# A minibinder against the glutamine deamidase CheD

The starting design was a 64-residue minibinder that laid its first helix across the target, the probable chemoreceptor glutamine deamidase CheD from Rhodobacterales. All structures here were modeled, and every verdict on binding is a computed prediction rather than a measurement.

Target sequence: MNSALTPVMRPGHTTPVIQGEHRVSADPDCVLSTLLGSCVTTCLHDPVAKIGGMNHFLVATGAAEESRNQRYGLYAMEVLINALLKLGGSKNRLQAKLFGGAMMSGKMARIGQANSEFALGFLRTEGINVISSSLGGSRARRVKFVPTTGQASLLFVEDMIETPKPLLPVDALRNDVTLF

Starting design: QIKFYIPNVDGLSDEQAERLALIIEDFLDKIGLAEESDDEDEREEKRRIYQEEYREKYDFLMSQ

A model of the two together, with the target as the first chain:
């Protein structure tokens, strides 16, 4: 009962990738997972080497640290690519899928747009083909990615329908200054 | 299911909007890490804790 009793209920080698992290793998049982608001994930796959990887980053548009934040985005991309090269990949074979960059309401929309534009611009400059994407919109995303096949799955996350134990924000009432 | 409120953000400064986006991303990261557990009761408890933490951070941000 040894290997057959490993519960299928466990995440099945699902590895979360959070902000500032990257993972690469050649393990056919590996599944990478991430949840995205305004952040972007880059999923890279080498279909010949049968390897891939995922990063998760945010390039904020804050005035004081804009160039530092852009350097974080460059780093996130370069370290992912370099890790794939070390694993036996070739840059000219990499295929990309991009997800995230939600454009939440109000001024927050610019953050998602900036992240999406950075990721698309970087990959275009590097000559890495983006073969599919889901960017923008107003909803968070759950992405799962299989490094060895390049397959990705996407689930949009509901954000306003129900909370198990809500304490509703009162600021919506403050934003309506009409008191009659 | 992952649930949280995105309140009306009208009237936010650029800095407040950036801070709120970071709070949301931190919340999502914690939810993703909580999903590593094989124990459904543990996952639900962590989600509840992180949703409450998110609300507290949101309320603090909006009180400034």
């Amino acid at each position: 009962m040894n290997s057959a009793l490993t519960p299928v209920m466990r995440p099945g080698h699902t590895t979360p990738v959070i902000q500032g992290e990257h993972r690469v793998s050649a393990d056919p049982d590996c599944v990478l997972s991430t949840l995205l608001g305004s952040c972007v994930t880059t999923c890279l796959h080498d279909p010949v080497a049968k390897i891939g990887g995922m990063n998760h980053f945010l390039v904020a548009t804050g005035a004081a640290e804009e160039s530092r934040n852009q350097r974080y985005g460059l780093y996130a991309m370069e370290v992912l690519i370099n890790a794939l090269l070390k694993l036996g990949g070739s840059k000219n074979r990499l295929q990309a899928k991009l997800f995230g960059g939600a454009m939440m309401s109000g001024k927050m929309a610019r953050i998602g747009q900036a992240n999406s534009e950075f990721a698309l611009g970087f990959l275009r400059t590097e000559g890495i083909n983006v073969i599919s994407s889901s960017l923008g919109g107003s909803r968070a995303r759950r992405v799962k990615f299989v490094p060895t096949t390049g397959q990705a799955s996407l689930l949009f996350v509901e954000d306003m329908i129900e909370t198990p134990k809500p304490l509703l924000p009162v600021d919506a009432l403050r934003n309506d200054v009409t008191l009659f | 299911q992952i649930k949280f409120y995105i309140p009306n953000v009208d009237g936010l400064s650029d800095e407040q909007a950036e801070r709120l986006a970071l709070i949301i991303e931190d919340f999502l990261d914690k939810i993703g890490l909580a999903e590593e557990s094989d124990d459904e009761d543990e996952r639900e408890e962590k989600r509840r804790i992180y949703q409450e933490e998110y609300r507290e951070k949101y309320d603090f941000l909006m009180s400034q």

One end of the helix rested on target K107 and M108, its middle met the target's G37–C39 loop, and its far end covered target P16, I18 and L35. The binder's N-terminal segment lay near target V157–E162. Each design was compared with the baseline, the best design up to that point.

## A17V and L33K

Within the first helix, A17 touched target K107 and M108, and L33 touched target P16 and I18. The best guess from the model was that this pair left binding about unchanged, so the baseline stood. Both new residues kept the same partners, lysine perhaps because its aliphatic stem could stand in for leucine.

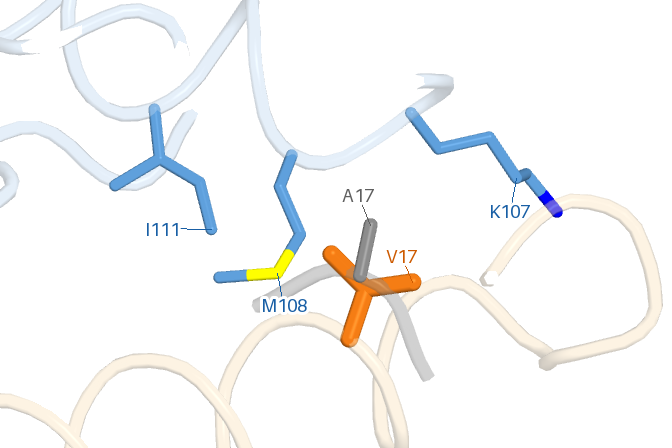
A17V beside target K107, M108 and I111, with the old side chain gray, the new one orange and target residues blue. The close-ups each come from a single predicted structure, whose polar contacts are dashed; the text counts only contacts that most of the models share.

## F4L and G32N

Binder F4, in the strand, lay against target D159, while helical G32 only grazed target P16 and L35. What these replacements did to predicted binding was strengthen it, and both entered the baseline.

The binder shifted, and L4 made only glancing side-chain contacts. N32 packed against target P16, T34 and L35 and hydrogen-bonded to target S33 and the backbone of V17 and S33. An amide filling the space left by glycine probably helped, though it was not tested alone.

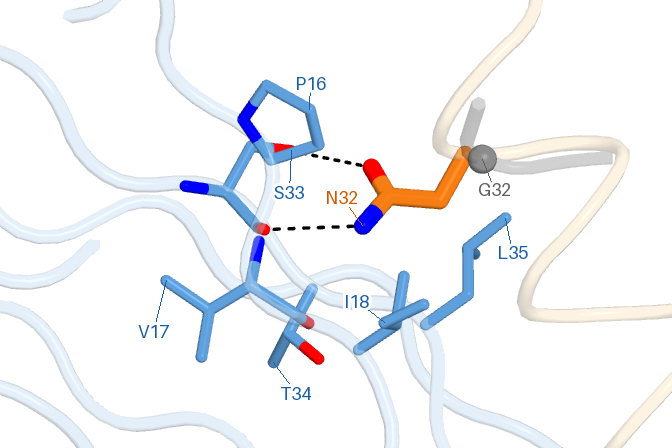
G32N beside target P16, V17, I18, S33, T34 and L35.

## A17R and D29L

Binder A17 sat against target K107 and M108. Farther along the helix, D29 touched target I18 and hydrogen-bonded to the backbone of target Q19. Predicted binding after these replacements was greatly reduced, and no reliable pose emerged. Leucine could not supply that hydrogen bond, and arginine may have been repelled by target K107.

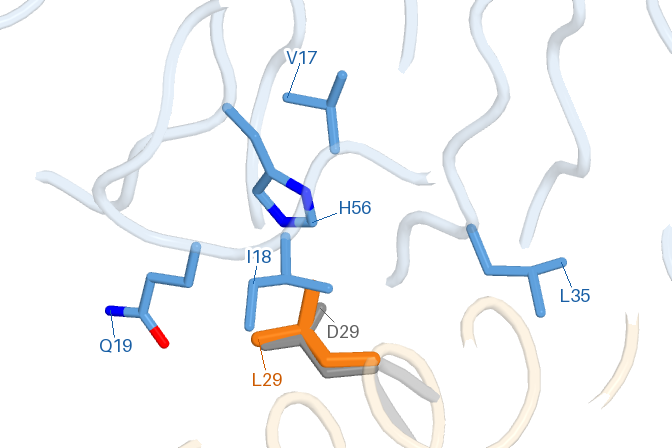
D29L, laid onto the earlier pose, near target I18, Q19, L35 and H56.

## Q1Y and I31L

Terminal Q1 brushed target D159, and helical I31 rested on target L35. Applied to the baseline, the pair was predicted to be detrimental. Y1 found no lasting partner and L31 scarcely reached target L35, suggesting that isoleucine's branching fitted better.

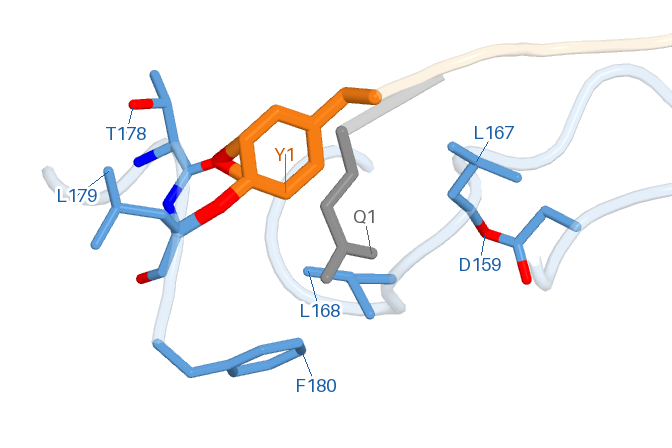
Q1Y with target D159, L167, L168 and T178–F180.

## L4W and D29Y

The side chain of binder L4 skimmed target M104, A140 and M160–E162, while D29 bonded to the target Q19 backbone. This design was a large downgrade in modeled binding.

In a shifted pose, W4 packed on target I161 and paired backbones with target E162. Y29 touched target P16 and I18 but lacked the hydrogen bond, and binder L28 left target L36. The rings may have displaced a better arrangement.

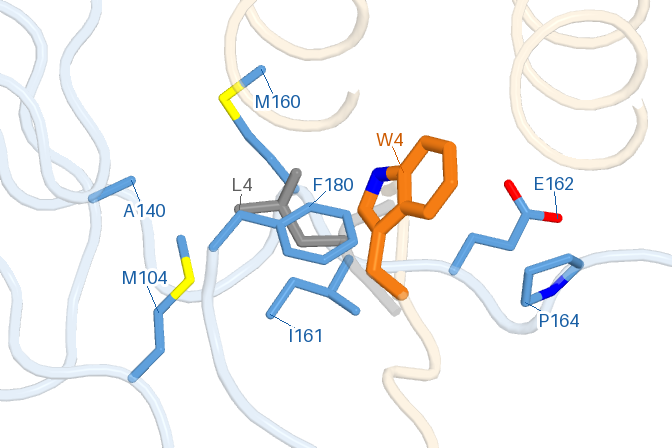
L4W among target M104, A140 and M160–E162.

## D29E and R55Y

Binder D29 lay at target I18 and Q19, and R55, in the second helix, barely reached target L167. The model's guess was that these replacements weakened binding sharply, and it gave no dependable pose. Glutamate preserved the charge, so if position 29 was responsible, charge alone was not enough.

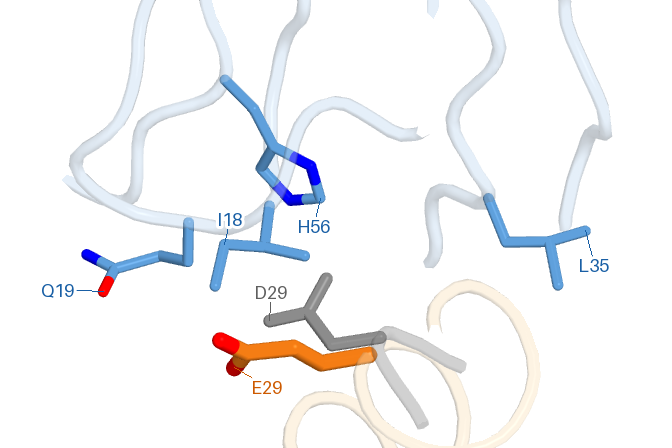
D29E near target I18, Q19, L35 and H56.

## L20V and R43N

Binder L20 packed on target M108, whereas R43, in the second helix, had no steady partner. The predicted effect was to weaken binding. V20 still touched target M108, but the binder moved and D14 lost its salt bridge to target R110. The shorter side chain may have reseated this end of the helix.

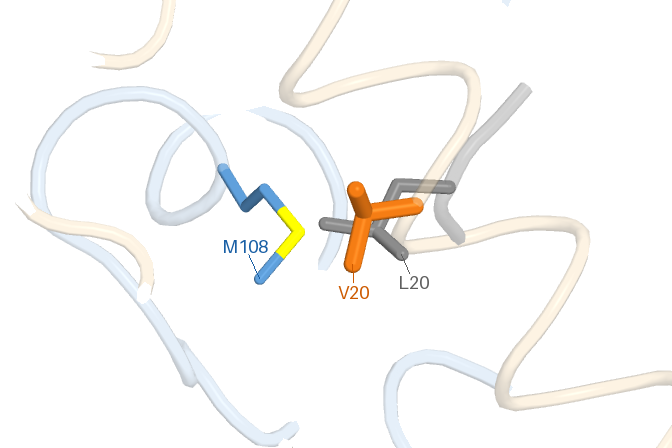
L20V beside target M108.

## L4H and E18I

Binder L4 lay lightly near target M104 and M160–E162, and helical E18 touched and hydrogen-bonded to target T61. Binding after these replacements was reduced, a tentative prediction. H4 only grazed target E162, and binder I6 lost target M104. I18 of the binder kept the T61 contact without the hydrogen bond. Polar histidine may have suited the greasy surroundings of the strand poorly.

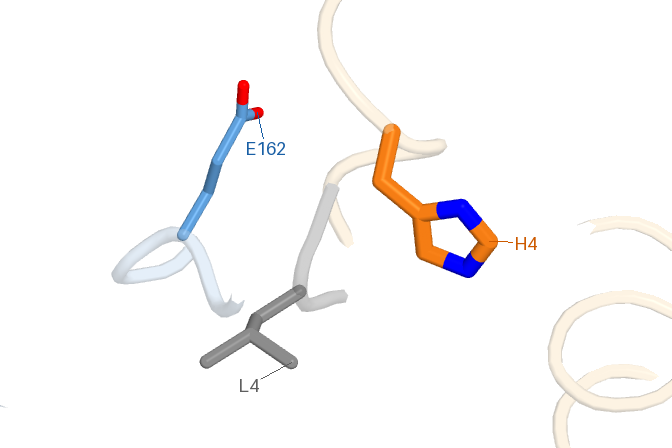
L4H near target E162, with the old binder laid onto the new pose.

## E25D and L28F

In mid-helix, E25 hydrogen-bonded to the backbone of target G37, S38 and C39, and L28 packed on target L35 and L36. Together the replacements were predicted to harm binding.

The binder shifted, and F28 additionally reached target G37 and A140. D25 touched target C39 but hydrogen-bonded only to S38. Aspartate was probably too short to span the loop, although the bulkier ring could also have moved the helix.

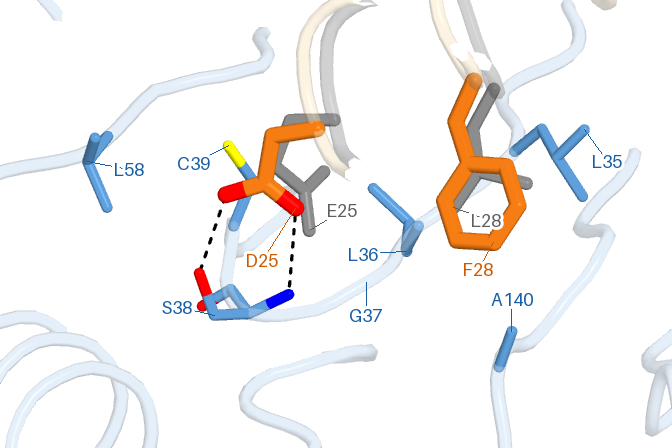
E25D and L28F beside target L35–C39, L58 and A140.

## L4M and R55H

Binder L4 made light contacts around target M160, as R55 did with target L167. This pair amounted to a predicted downgrade. M4 formed a backbone hydrogen bond with target M160, and H55 held no steady contact. These small changes did not explain the result.

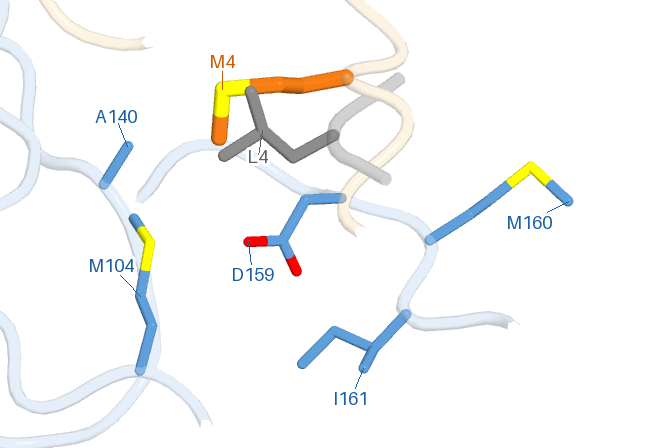
L4M among target M104, A140 and D159–I161.

## I2V and D29N

Near the N-terminus, I2 packed on target V157, while D29 met target I18 and Q19. The computed guess was that binding weakened greatly.

N29 kept aspartate's contacts, yet the pose shifted, V2 moved to target L179, and binder N32 lost target P16. Either the missing charge or the relocated N-terminus could have been responsible.

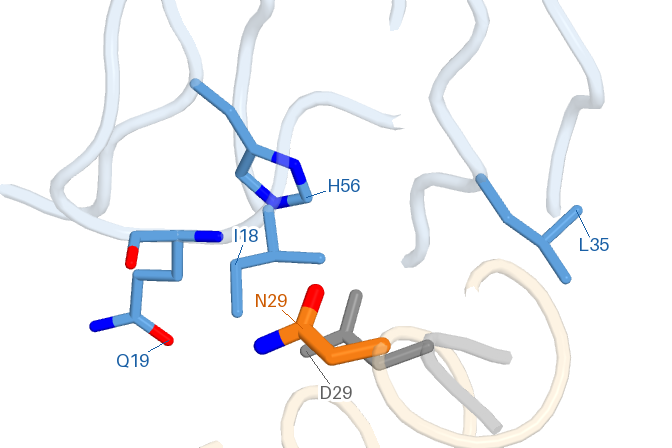
D29N beside target I18, Q19, L35 and H56.

## D10G, A17L and L20M

Binder D10, in a loop, brushed target G106. A17 touched target K107 and M108, and L20 also touched M108. What this trio did to predicted binding was leave it about as it was, and the baseline stayed. G10 had no steady contact, while L17 and M20 kept their partners, suggesting that this patch tolerated larger aliphatic groups.

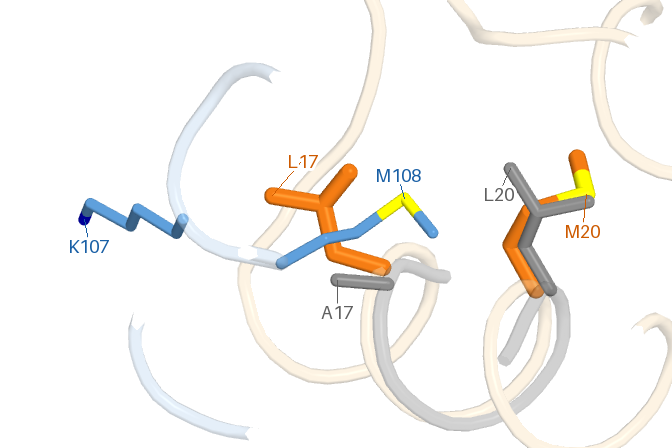
A17L and L20M against target K107 and M108.

## I2H and N32Y

Binder I2 rested on target V157, and N32 bonded to target V17 and S33. Modeled binding after these replacements was much reduced.

H2 merely grazed target M160. Y32 kept a hydrogen bond to target S33 but none to the backbone, while binder L28 lost target L36 and I31 lost target L35. The ring may have propped the helix away from the surface.

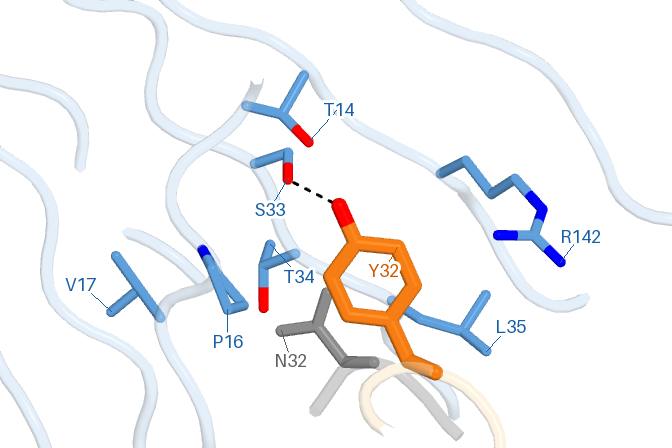
N32Y among target T14, P16, V17, S33–L35 and R142.

## D10E and E18L

Binder D10 barely met target G106, and E18 hydrogen-bonded to target T61. Applied to the baseline, these replacements were predicted to be beneficial, and both were kept.

E10 had no steady partner, and L18 packed on target T61, so the hydrogen bond appeared dispensable. The contacts did not explain the gain. Leucine favors helices more than the isoleucine tried earlier, but the accompanying replacements differed too.

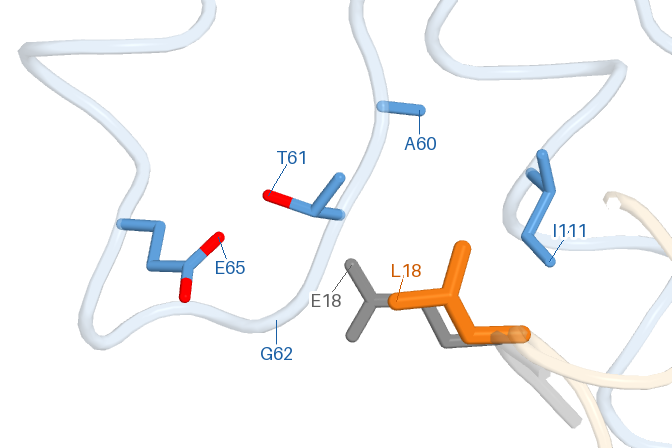
E18L near target A60, T61, G62, E65 and I111.

## V9W, E25Q and D38G

Binder loop residue V9 touched target K165, E25 bonded to the target's G37–C39 backbone, and loop residue D38 brushed target G12. The combination was a predicted upgrade and became the baseline.

W9 spread across target P164, K165 and P166, a plausible fit because aromatic rings stack well on proline. Q25 packed on target Q19, C39 and H56 and hydrogen-bonded to H56 and the backbone of L35 and G37. Glutamine kept glutamate's reach and added a donor, which may have suited this site. G38 held no steady contact, and no replacement could be credited separately.

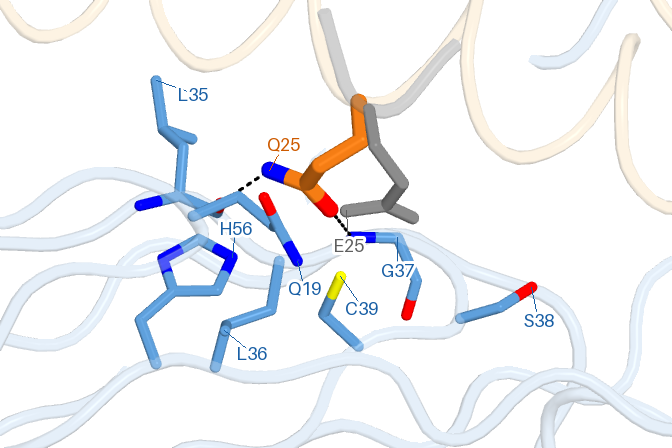
E25Q among target Q19, L35–C39 and H56.

## I2T, D14M and A17L

Binder I2 packed on target V157, helical D14 formed a salt bridge with target K107, and A17 touched target K107 and M108. The model's guess was that the trio weakened binding severely.

T2 had no steady partner, M14 only skimmed target T61 and G62, and L17 kept just K107. Binder L4 also lost its backbone bond to target D159. Since A17L had been tolerated on an earlier baseline, losing the salt bridge or the N-terminal packing seemed the likelier cause.

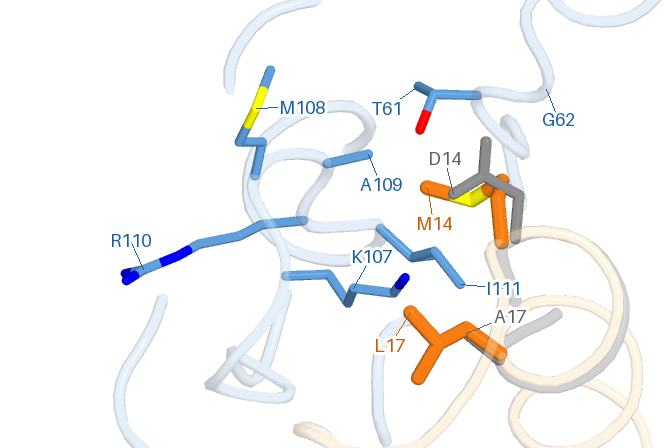
A17L and D14M near target T61, G62 and K107–I111.

## What the predictions favor

The best design carried F4L, V9W, D10E, E18L, E25Q, G32N and D38G. Its modeled interface was confident, and its predicted binding was far better than the start's.

Final design: QIKLYIPNWEGLSDEQALRLALIIQDFLDKINLAEESGDEDEREEKRRIYQEEYREKYDFLMSQ

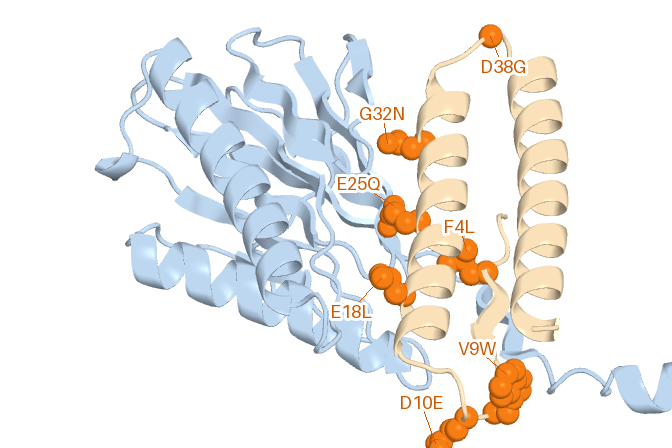
The final complex, with the target pale blue, the binder pale orange and side chains differing from the start as orange spheres.

The predictions favored a helix with polar anchors: glutamine at binder position 25 by target G37 and H56, aspartate at 29 by target Q19, asparagine at 32 by target S33, and aspartate at 14 opposite target K107. Aliphatic residues supported them, with positions 17, 20 and 24 on target M108, L18 on target A60, and L28 and I31 on target L35. Alongside, binder L4, I6 and N8 paired backbones with the target's D159–T163 strand, flanked by I2 on target V157 and W9 on target P164–P166.

Every design that replaced D29 or I2 fared far worse in the predictions, and every one that replaced L4 also declined. The results further cautioned against a shorter residue at 25, a bulky ring at 32 and loss of the acid at 14. Because replacements always came in groups, these preferences remain inferences.